Scientist: The target is a DUF2635 domain-containing protein from Arsenophonus nasoniae, with this sequence: MSYQRLWFVKPKDNRLVPVPYYPDDPLMLLPEEGMWIKENQYWRNRRDDGDIKILDIRDPDNPVRKQPKTTDKTDKKVSEE

The starting antibody Fv has a heavy chain (HC) and a light chain (LC), each numbered sequentially: VH: QVQLLESGAELARPGASVKLSCKASGYTSTNFVMQWVRQRPGQGLEWIGAIQLLTGATRYSQKFKGKATLTADTSSSTASMQLSSLASEDSAVYYCARGALVLEYWGQGTSVTVSS VL: DIQMTQSPSSLSASLGGKVTITCKANQDIDDDLAWYQHKPGKGPRLLIYYADLLQSGISSRFSGSGSGRDYSFSISNLEPEDAATYYCLQYGSSSRTFGGGTKLEIK

Computed backbone of the complex, before any changes:
């Protein structure tokens, strides 16, 4: 059984953020409405550079993981991550 | 909501070309990918290719290189597919679908009939 | 190009039952697999992608599993509206390949 770590991400401030699905495949840009992506070093770099907002996470290391009890995922931006 | 409106049915003779269009509407940005799929009578779904409307970048299934040509008009959020050198085996329903990784939102399909 | 072998090509099942459909890729596709429902006269509907991620608005009666080259799709507690043709789609490369499809009949 596979349980990929996924992030739901949107571009920050209408930035054009490539989605490098395969080497040298510039077909995709991160859509304004967001998409689920496989978390990896490229996406961690996009987070650290401030290019994306992280709005939801599916975490295989904590499959029951929730947002902090005082906030709902839908009410909280995860942009720093 | 995103809606995809495909052009109307086409009837063509062998050797001709047709151009199908697919317009995205709703609150969508101009930065999106349109993909194309066909279904021949009694057959399964076949992926044709994809185009990024903002950049014009394309990808084609090997089978459809030379048969299909994808273009886009960003100002109208319209993707088009030209099918050239039509033959009877090109008679099918052709779908457009929006989505970068997966085909998330689909049009209603456009019928193309090639008859002598 | 990545080839997908989907089986079975057709099956028949009873209301309230469960069915399972499989897709096998000819190379590792790292969970880049989606499942679609297609009914006559309509565009296909995305059910699952990333092998097991349920699309928003889709019933949890639909599920997916698998990894590597071997993937499965199941429908539990079958309902009459589940009669349709189901397709897997691989997007583990710059191209896409659908499986051959499975026609599900509900008796």
């Amino acid at each position: 059984m596979s349980y990929q770590r996924l992030w739901f991400v949107k571009p920050k401030d209408n930035r054009l953020v490539p989605v490098p699905y395969y080497p040298d495949d510039p077909l995709m840009l991160l859509p304004e409405e967001g998409m689920w992506i496989k978390e990896n070093q490229y996406w961690r770099n996009r987070r650290d550079d401030g290019d994306i907002k992280i709005l939801d996470i599916r975490d295989p290391d904590n499959p029951v993981r929730k947002q902090p009890k005082t906030t709902d995922k839908t009410d909280k931006k995860v942009s720093e991550e | 909501q995103v809606q995809l409106l495909e052009s109307g049915a086409e009837l063509a003779r062998p050797g001709a070309s047709v151009k199908l269009s697919c317009k995205a509407s709703g609150y969508t940005s101009t930065n999106f990918v349109m993909q194309w799929v066909r279904q021949r009578p009694g057959q399964g779904l076949e992926w044709i290719g994809a185009i990024q409307l903002l950049t014009g970048a394309t990808r084609y299934s090997q089978k459809f290189k030379g048969k299909a040509t994808l273009t886009a008009d960003t100002s109208s959020s319209t993707a088009s597919m030209q099918l050239s050198s039509l033959a009877s085996e090109d008679s099918a329903v052709y779908y457009c679908a929006r989505g970068a990784l997966v085909l998330e939102y689909w049009g209603q399909g456009t019928s193309v009939t090639v008859s002598s | 190009d990545i080839q997908m072998t989907q089986s079975p090509s057709s099956l028949s099942a009873s209301l309230g039952g469960k069915v399972t459909i499989t897709c096998k890729a000819n190379q590792d596709i790292d969970d880049d697999l989606a499942w679609y429902q297609h009914k006559p006269g309509k565009g296909p509907r995305l059910l699952i992608y990333y092998a097991d991620l349920l699309q928003s608005g889709i019933s949890s009666r639909f599920s997916g599993s698998g990894s590597g080259r071997d993937y499965s799709f199941s429908i539990s507690n079958l309902e009459p509206e589940d009669a349709a043709t189901y397709y897997c789609l691989q997007y583990g490369s710059s191209s896409r390949t659908f499986g051959g499809g499975t026609k599900l009949e509900i008796k």

Where does it sit?

Colleague: The HC covers target loop residues including Leu27, Met28 and Leu29. The LC meets target Tyr21 and Tyr22, plus Leu6, Trp36 and Lys38 on the strands. None of these binders has been made or tested, so every structure and outcome is a prediction. Each variant is compared with the reference, the best design so far.

Scientist: Does LC D32Y, in CDR-L1, damage binding?

Colleague: It does; predicted binding suffers. Asp32 hydrogen-bonds to target Tyr21 and forms a salt bridge with Lys38, whereas tyrosine only packs against them. Neighbouring LC Asp30 and Tyr50 also lose hydrogen bonds, so the bulky ring may disturb this polar patch.

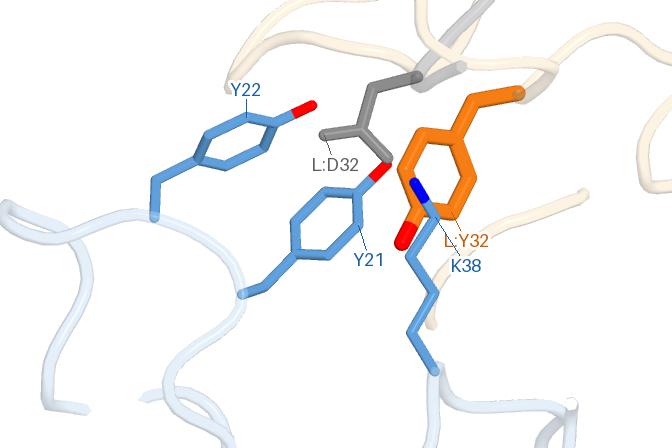
LC D32Y, with the old side chain in gray, the new in orange, and target Tyr21, Tyr22 and Lys38 in blue. Throughout, dashed lines are the polar contacts of just the one model drawn; the text goes by what most predictions agree on, which may be fewer bonds.

Scientist: Your verdict on LC G92K, in CDR-L3: tighter, looser or the same?

Colleague: Tighter, by prediction, and it becomes the reference. Lysine, like glycine, only grazes target Tyr22, but HC Leu101 and LC Arg96 now pack against that ring. The benefit may be indirect, perhaps from a less flexible loop.

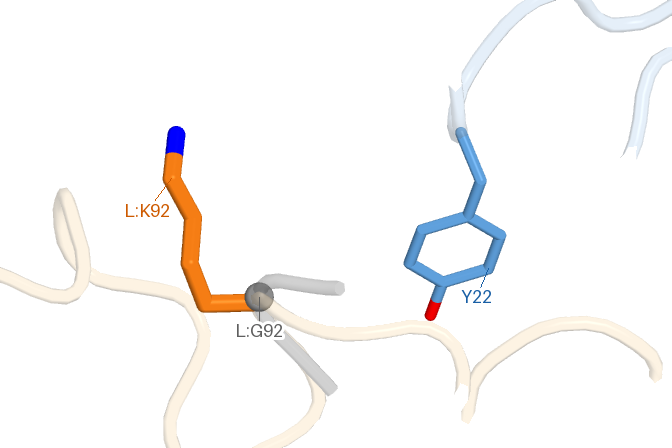
LC G92K beside target Tyr22.

Scientist: Is HC N31M, in CDR-H1, favourable or unfavourable?

Colleague: Unfavourable in the model. Asn31 lies against target Leu29 and hydrogen-bonds to the Leu30 backbone. Methionine touches Leu16 and Glu32 instead, and that packing apparently cannot replace the amide's bond.

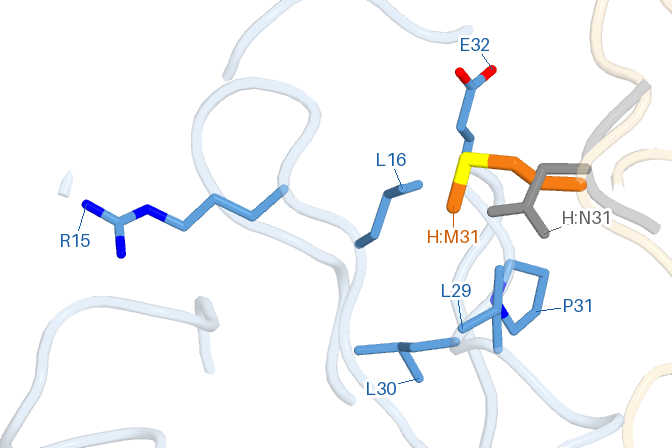
HC N31M with target Leu16, Leu29, Leu30 and Glu32.

Scientist: How does a variant with LC D30K, D32I, D52N and L54I rank?

Colleague: Far below the reference, with no reliable pose predicted. Asp30 and Asp32 pair with target Lys38, Asp52 pairs with Arg58, and Leu54 touches Gln67. Removing these acids and putting a lysine near Lys38 plausibly spoils the charge match, though no mutation can be singled out.

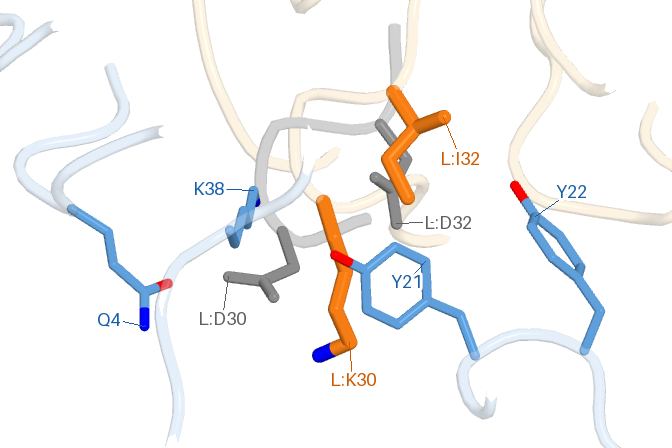
LC D30K and D32I with target Gln4, Tyr21, Tyr22 and Lys38.

Scientist: With HC N31Y and LC S93F, would the binder hold on more firmly?

Colleague: No, much less firmly, the model says, and the pose shifts. Tyr31 packs against target Leu16 and Leu29 but, like methionine, loses the Leu30 backbone bond. Phe93 only brushes Tyr22, as serine does. Either mutation could contribute.

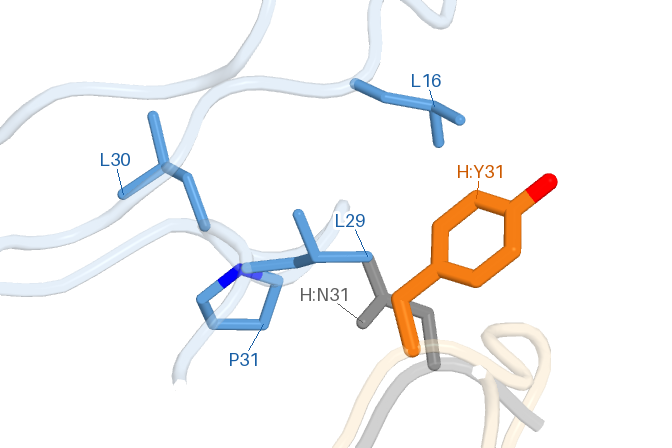
HC N31Y with target Leu16, Leu29, Leu30 and Pro31.

Scientist: Do HC A100L and LC S94P harm binding?

Colleague: They don't; predicted binding improves, and both enter the reference. In CDR-H3, Ala100 reaches only target Met28, while leucine adds Val19 and Met35, a natural fit for this hydrophobic patch. Pro94 keeps serine's packing on Tyr22, gives up its hydrogen bond to Asp24, and may stiffen CDR-L3. The pair shares the credit.

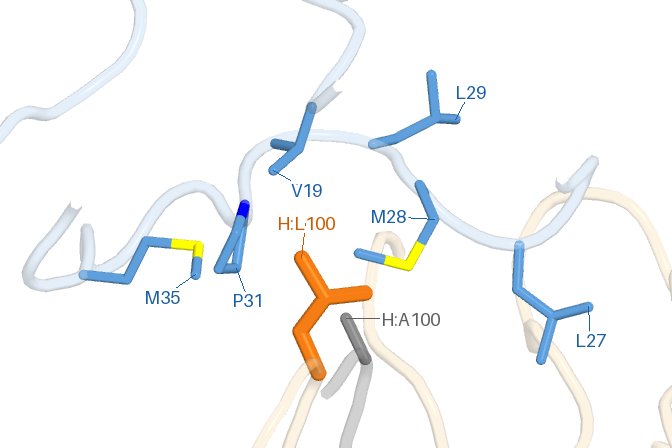
HC A100L with target Val19, Met28, Pro31 and Met35.

Scientist: What is the verdict on HC A57Y with LC D31L?

Colleague: About the same predicted binding, so the reference stays. In CDR-H2, tyrosine adds target Leu27 to alanine's contact with Pro26, and LC Leu31 settles against Gln4, which aspartate hardly reaches. Extra packing does not automatically pay.

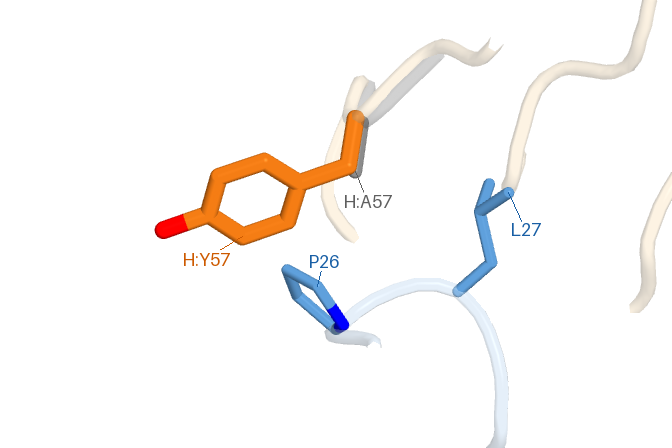
HC A57Y with target Pro26 and Leu27.

Scientist: Is HC S29Y with LC D31N, D52A and L53Y favourable?

Colleague: Favourable, as predicted, and all four join the reference. In CDR-L2, Tyr53 leaves leucine's contact with target Trp36 to lie against Tyr3, Leu6, Arg58 and Pro63, and hydrogen-bonds to the Gln4 backbone. Ala52 gives up the Arg58 salt bridge but touches Tyr3 and Pro63, while LC Asn31 only skims Tyr3. HC Tyr29 trades serine's hydrogen bond to Glu32 for packing across Glu32 and Glu33, and the backbone of HC Thr30 and Asn31 now bonds to Glu32. The tyrosines look like the main contributors, but neither is isolated.

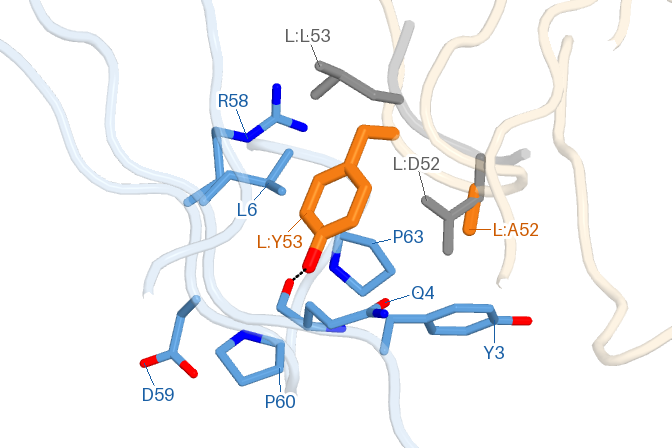
LC L53Y and D52A with target Tyr3, Gln4, Leu6, Arg58 and Pro63.

Scientist: Where does HC T30K with LC D32P, K92Y and P94F rank?

Colleague: Level with the reference in the predictions, so none is kept. HC Lys30 preserves the backbone bond to target Glu32, Phe94 still packs on Tyr22, and Tyr92 remains peripheral. Pro32 loses aspartate's bonds to Tyr21 and Lys38, and LC Tyr50 lets go of Trp36. The contacts don't explain why this is tolerated, but Asp32 appears dispensable in this combination.

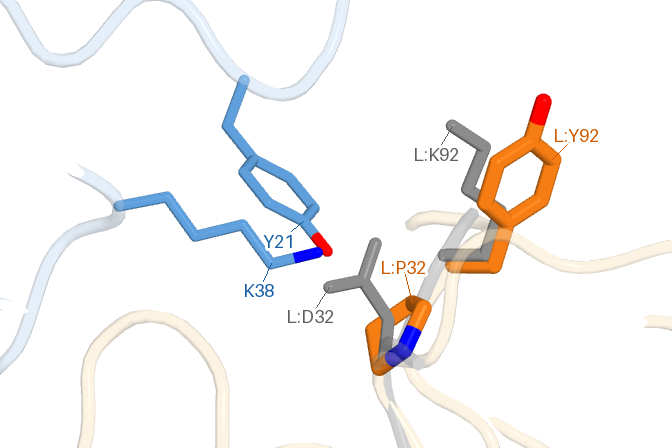
LC D32P and K92Y with target Tyr21 and Lys38.

Scientist: Would HC Y29V and T30Y with LC D30G and D32K give a firmer hold?

Colleague: No, a far weaker one is predicted, without a dependable pose. The ring lying on target Glu32 and Glu33 is removed, and Thr30, whose backbone bonds to Glu32, becomes bulky. Both acidic partners of target Lys38 also go, one replaced by a like charge that may repel it.

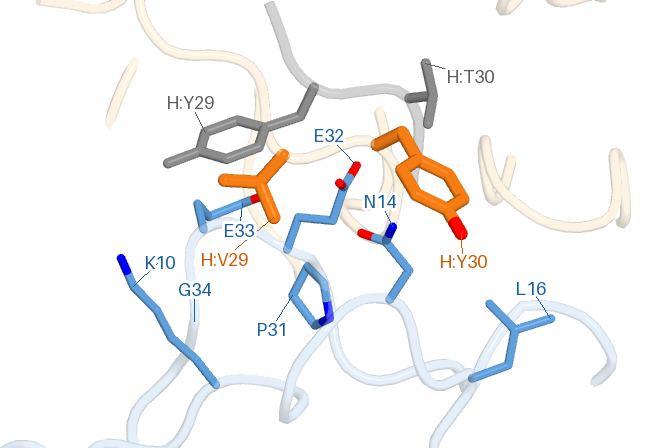
HC Y29V and T30Y, laid onto the earlier design's pose, with target Pro31, Glu32 and Glu33.

Scientist: Does HC F32I with LC D30E, D32E and Y53I damage binding?

Colleague: It does; computed binding suffers badly. LC Glu32 keeps the hydrogen bond to target Tyr21, but neither glutamate bridges to Lys38, suggesting that length matters as well as charge. Ile53 loses tyrosine's broad packing and its Gln4 backbone bond. HC position 32 makes little contact either way.

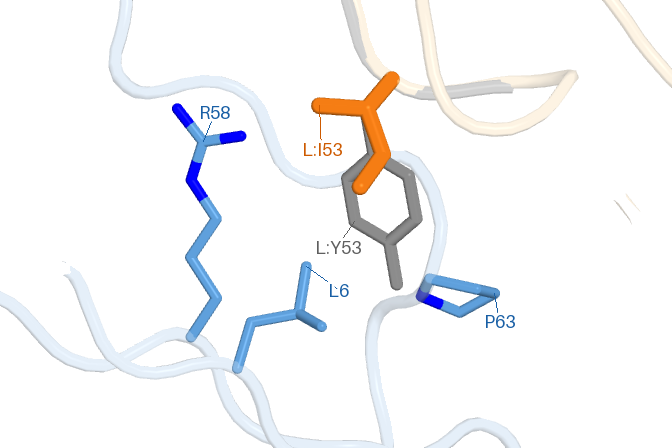
LC Y53I, with the old binder laid onto the new pose, beside target Leu6, Arg58 and Pro63.

Scientist: Tighter, looser or the same for HC T55S with LC Y50R?

Colleague: Much looser by prediction, and no pose is trustworthy. Thr55 only grazes target Pro26 and Leu29. Tyr50, however, packs against Leu6, Trp36 and Lys38 and bonds to the Trp36 backbone. Replacing that ring with a positive charge beside Lys38 is the likelier cause.

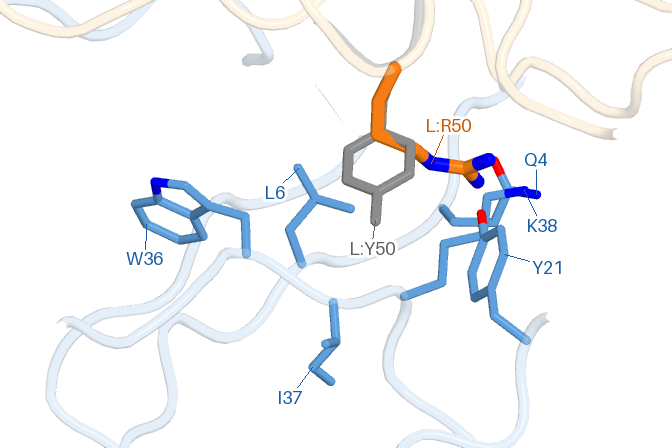
LC Y50R, laid onto the earlier design's pose, with target Leu6, Trp36 and Lys38.

Scientist: Are HC Y29S and L100A with LC Y53L and Y91F favourable or unfavourable?

Colleague: Unfavourable, according to the model. Three restore starting residues, and each covers less of the target: Ser29 loses Glu33, Ala100 keeps only Met28, and Leu53 regains Trp36 but loses Tyr3, Pro63 and the Gln4 bond. The CDR-H1 backbone bonds to Glu32 vanish too. Phe91 keeps its backbone bond to Tyr22.

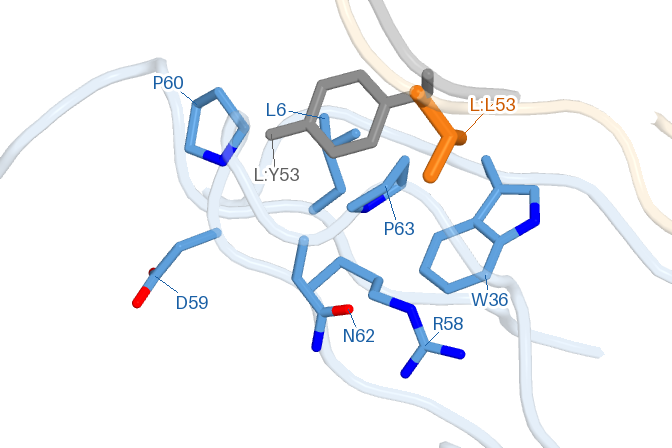
LC Y53L with target Leu6, Trp36, Arg58 and Pro63.

Scientist: How do HC F32Y and L100A with LC A52D and K92G rank?

Colleague: Far below the reference in predicted binding. Ala100 touches only target Met35, losing Val19, Met28 and Pro31. Asp52 drops Tyr3 without recovering its Arg58 salt bridge, and LC Tyr50 loses Trp36. HC Tyr32 and LC Gly92 make only marginal contact, although G92K alone is predicted to help, so undoing it may add to the cost.

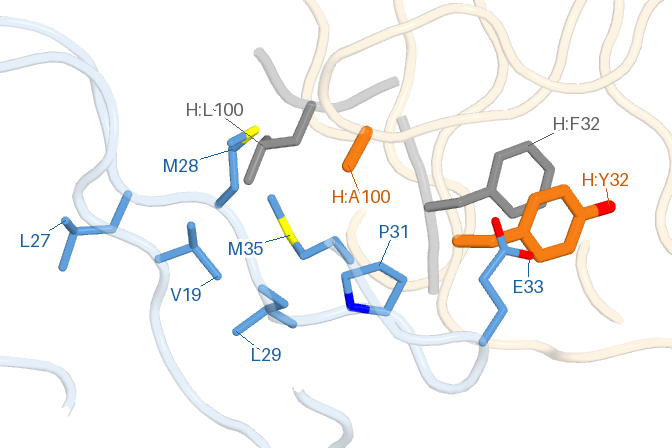
HC L100A and F32Y with target Val19, Met28, Pro31, Glu33 and Met35.

Scientist: Would HC F32P with LC Y91F hold the target more firmly?

Colleague: No, about as firmly in the model, so neither is adopted. HC Pro32 loses only faint contacts with target Pro31 and Glu33. Phe91 still bonds to Tyr22 through its backbone, which presumably makes the hydroxyl unnecessary.

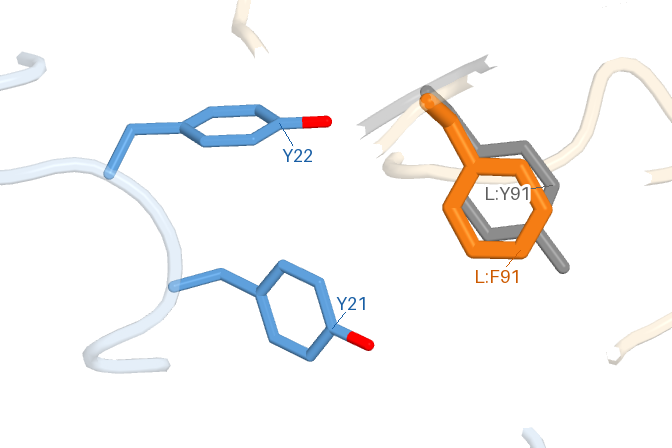
LC Y91F with target Tyr21 and Tyr22.

Scientist: Does HC L100I with LC N31Q, Y49V and P94L hurt binding?

Colleague: It does; predicted binding falls. Isoleucine, branching nearer the backbone, misses target Val19. In the framework, Val49 loses tyrosine's packing on Leu6 and Trp36 and its hydrogen bonds to Trp36 and Arg58. Gln31 gains a bond to the target's Ser2 backbone and Leu94 adds Tyr21, apparently too little to compensate.

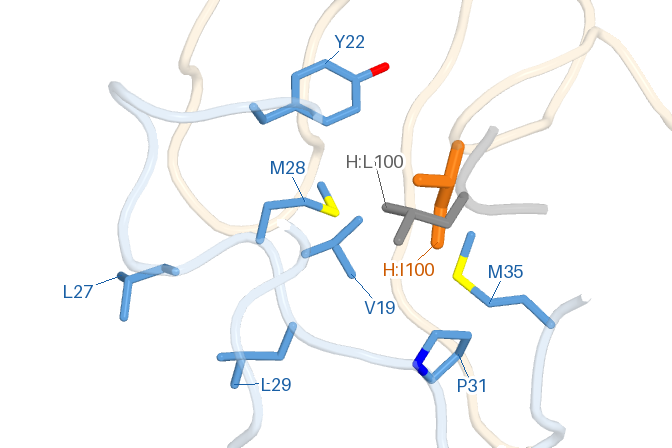
HC L100I with target Val19, Met28, Pro31 and Met35.

Scientist: Which design is best overall?

Colleague: The one carrying HC S29Y and A100L with LC D31N, D52A, L53Y, G92K and S94P. It is predicted to bind far better than the start, with a confidently modelled interface: VH: QVQLLESGAELARPGASVKLSCKASGYTYTNFVMQWVRQRPGQGLEWIGAIQLLTGATRYSQKFKGKATLTADTSSSTASMQLSSLASEDSAVYYCARGLLVLEYWGQGTSVTVSS VL: DIQMTQSPSSLSASLGGKVTITCKANQDIDNDLAWYQHKPGKGPRLLIYYAAYLQSGISSRFSGSGSGRDYSFSISNLEPEDAATYYCLQYKSPSRTFGGGTKLEIK

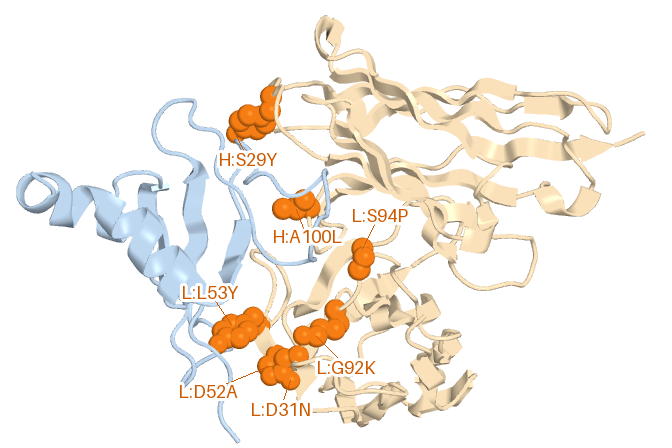
The final complex, with the target in pale blue, the binder in pale orange, and side chains that differ from the start as orange spheres.

Scientist: So what does this target want from a binder?

Colleague: The predictions favour tyrosines at LC 49, 50 and 53, packing and hydrogen-bonding across target Tyr3, Leu6, Trp36 and Arg58, and leucines at HC 100 and 101 against the hydrophobic patch around Met28 and Met35. In CDR-H1 they favour Tyr29 over target Glu32 and Glu33, and Asn31 bonding to the Leu30 backbone. Aspartates at LC 30 and 32 suit target Lys38, though one combination tolerates proline at 32. HC Arg59 and Arg98 pair with target Asp25 and Glu33, and LC Lys92 seems to help indirectly around Tyr22.

They argue against positive charges near target Lys38, lengthening its aspartate partners, bulky replacements for HC Asn31, and shrinking HC Leu100 or the LC tyrosines at 49 and 53. Most of this comes from combined mutations, so the preferences at single positions remain inferences.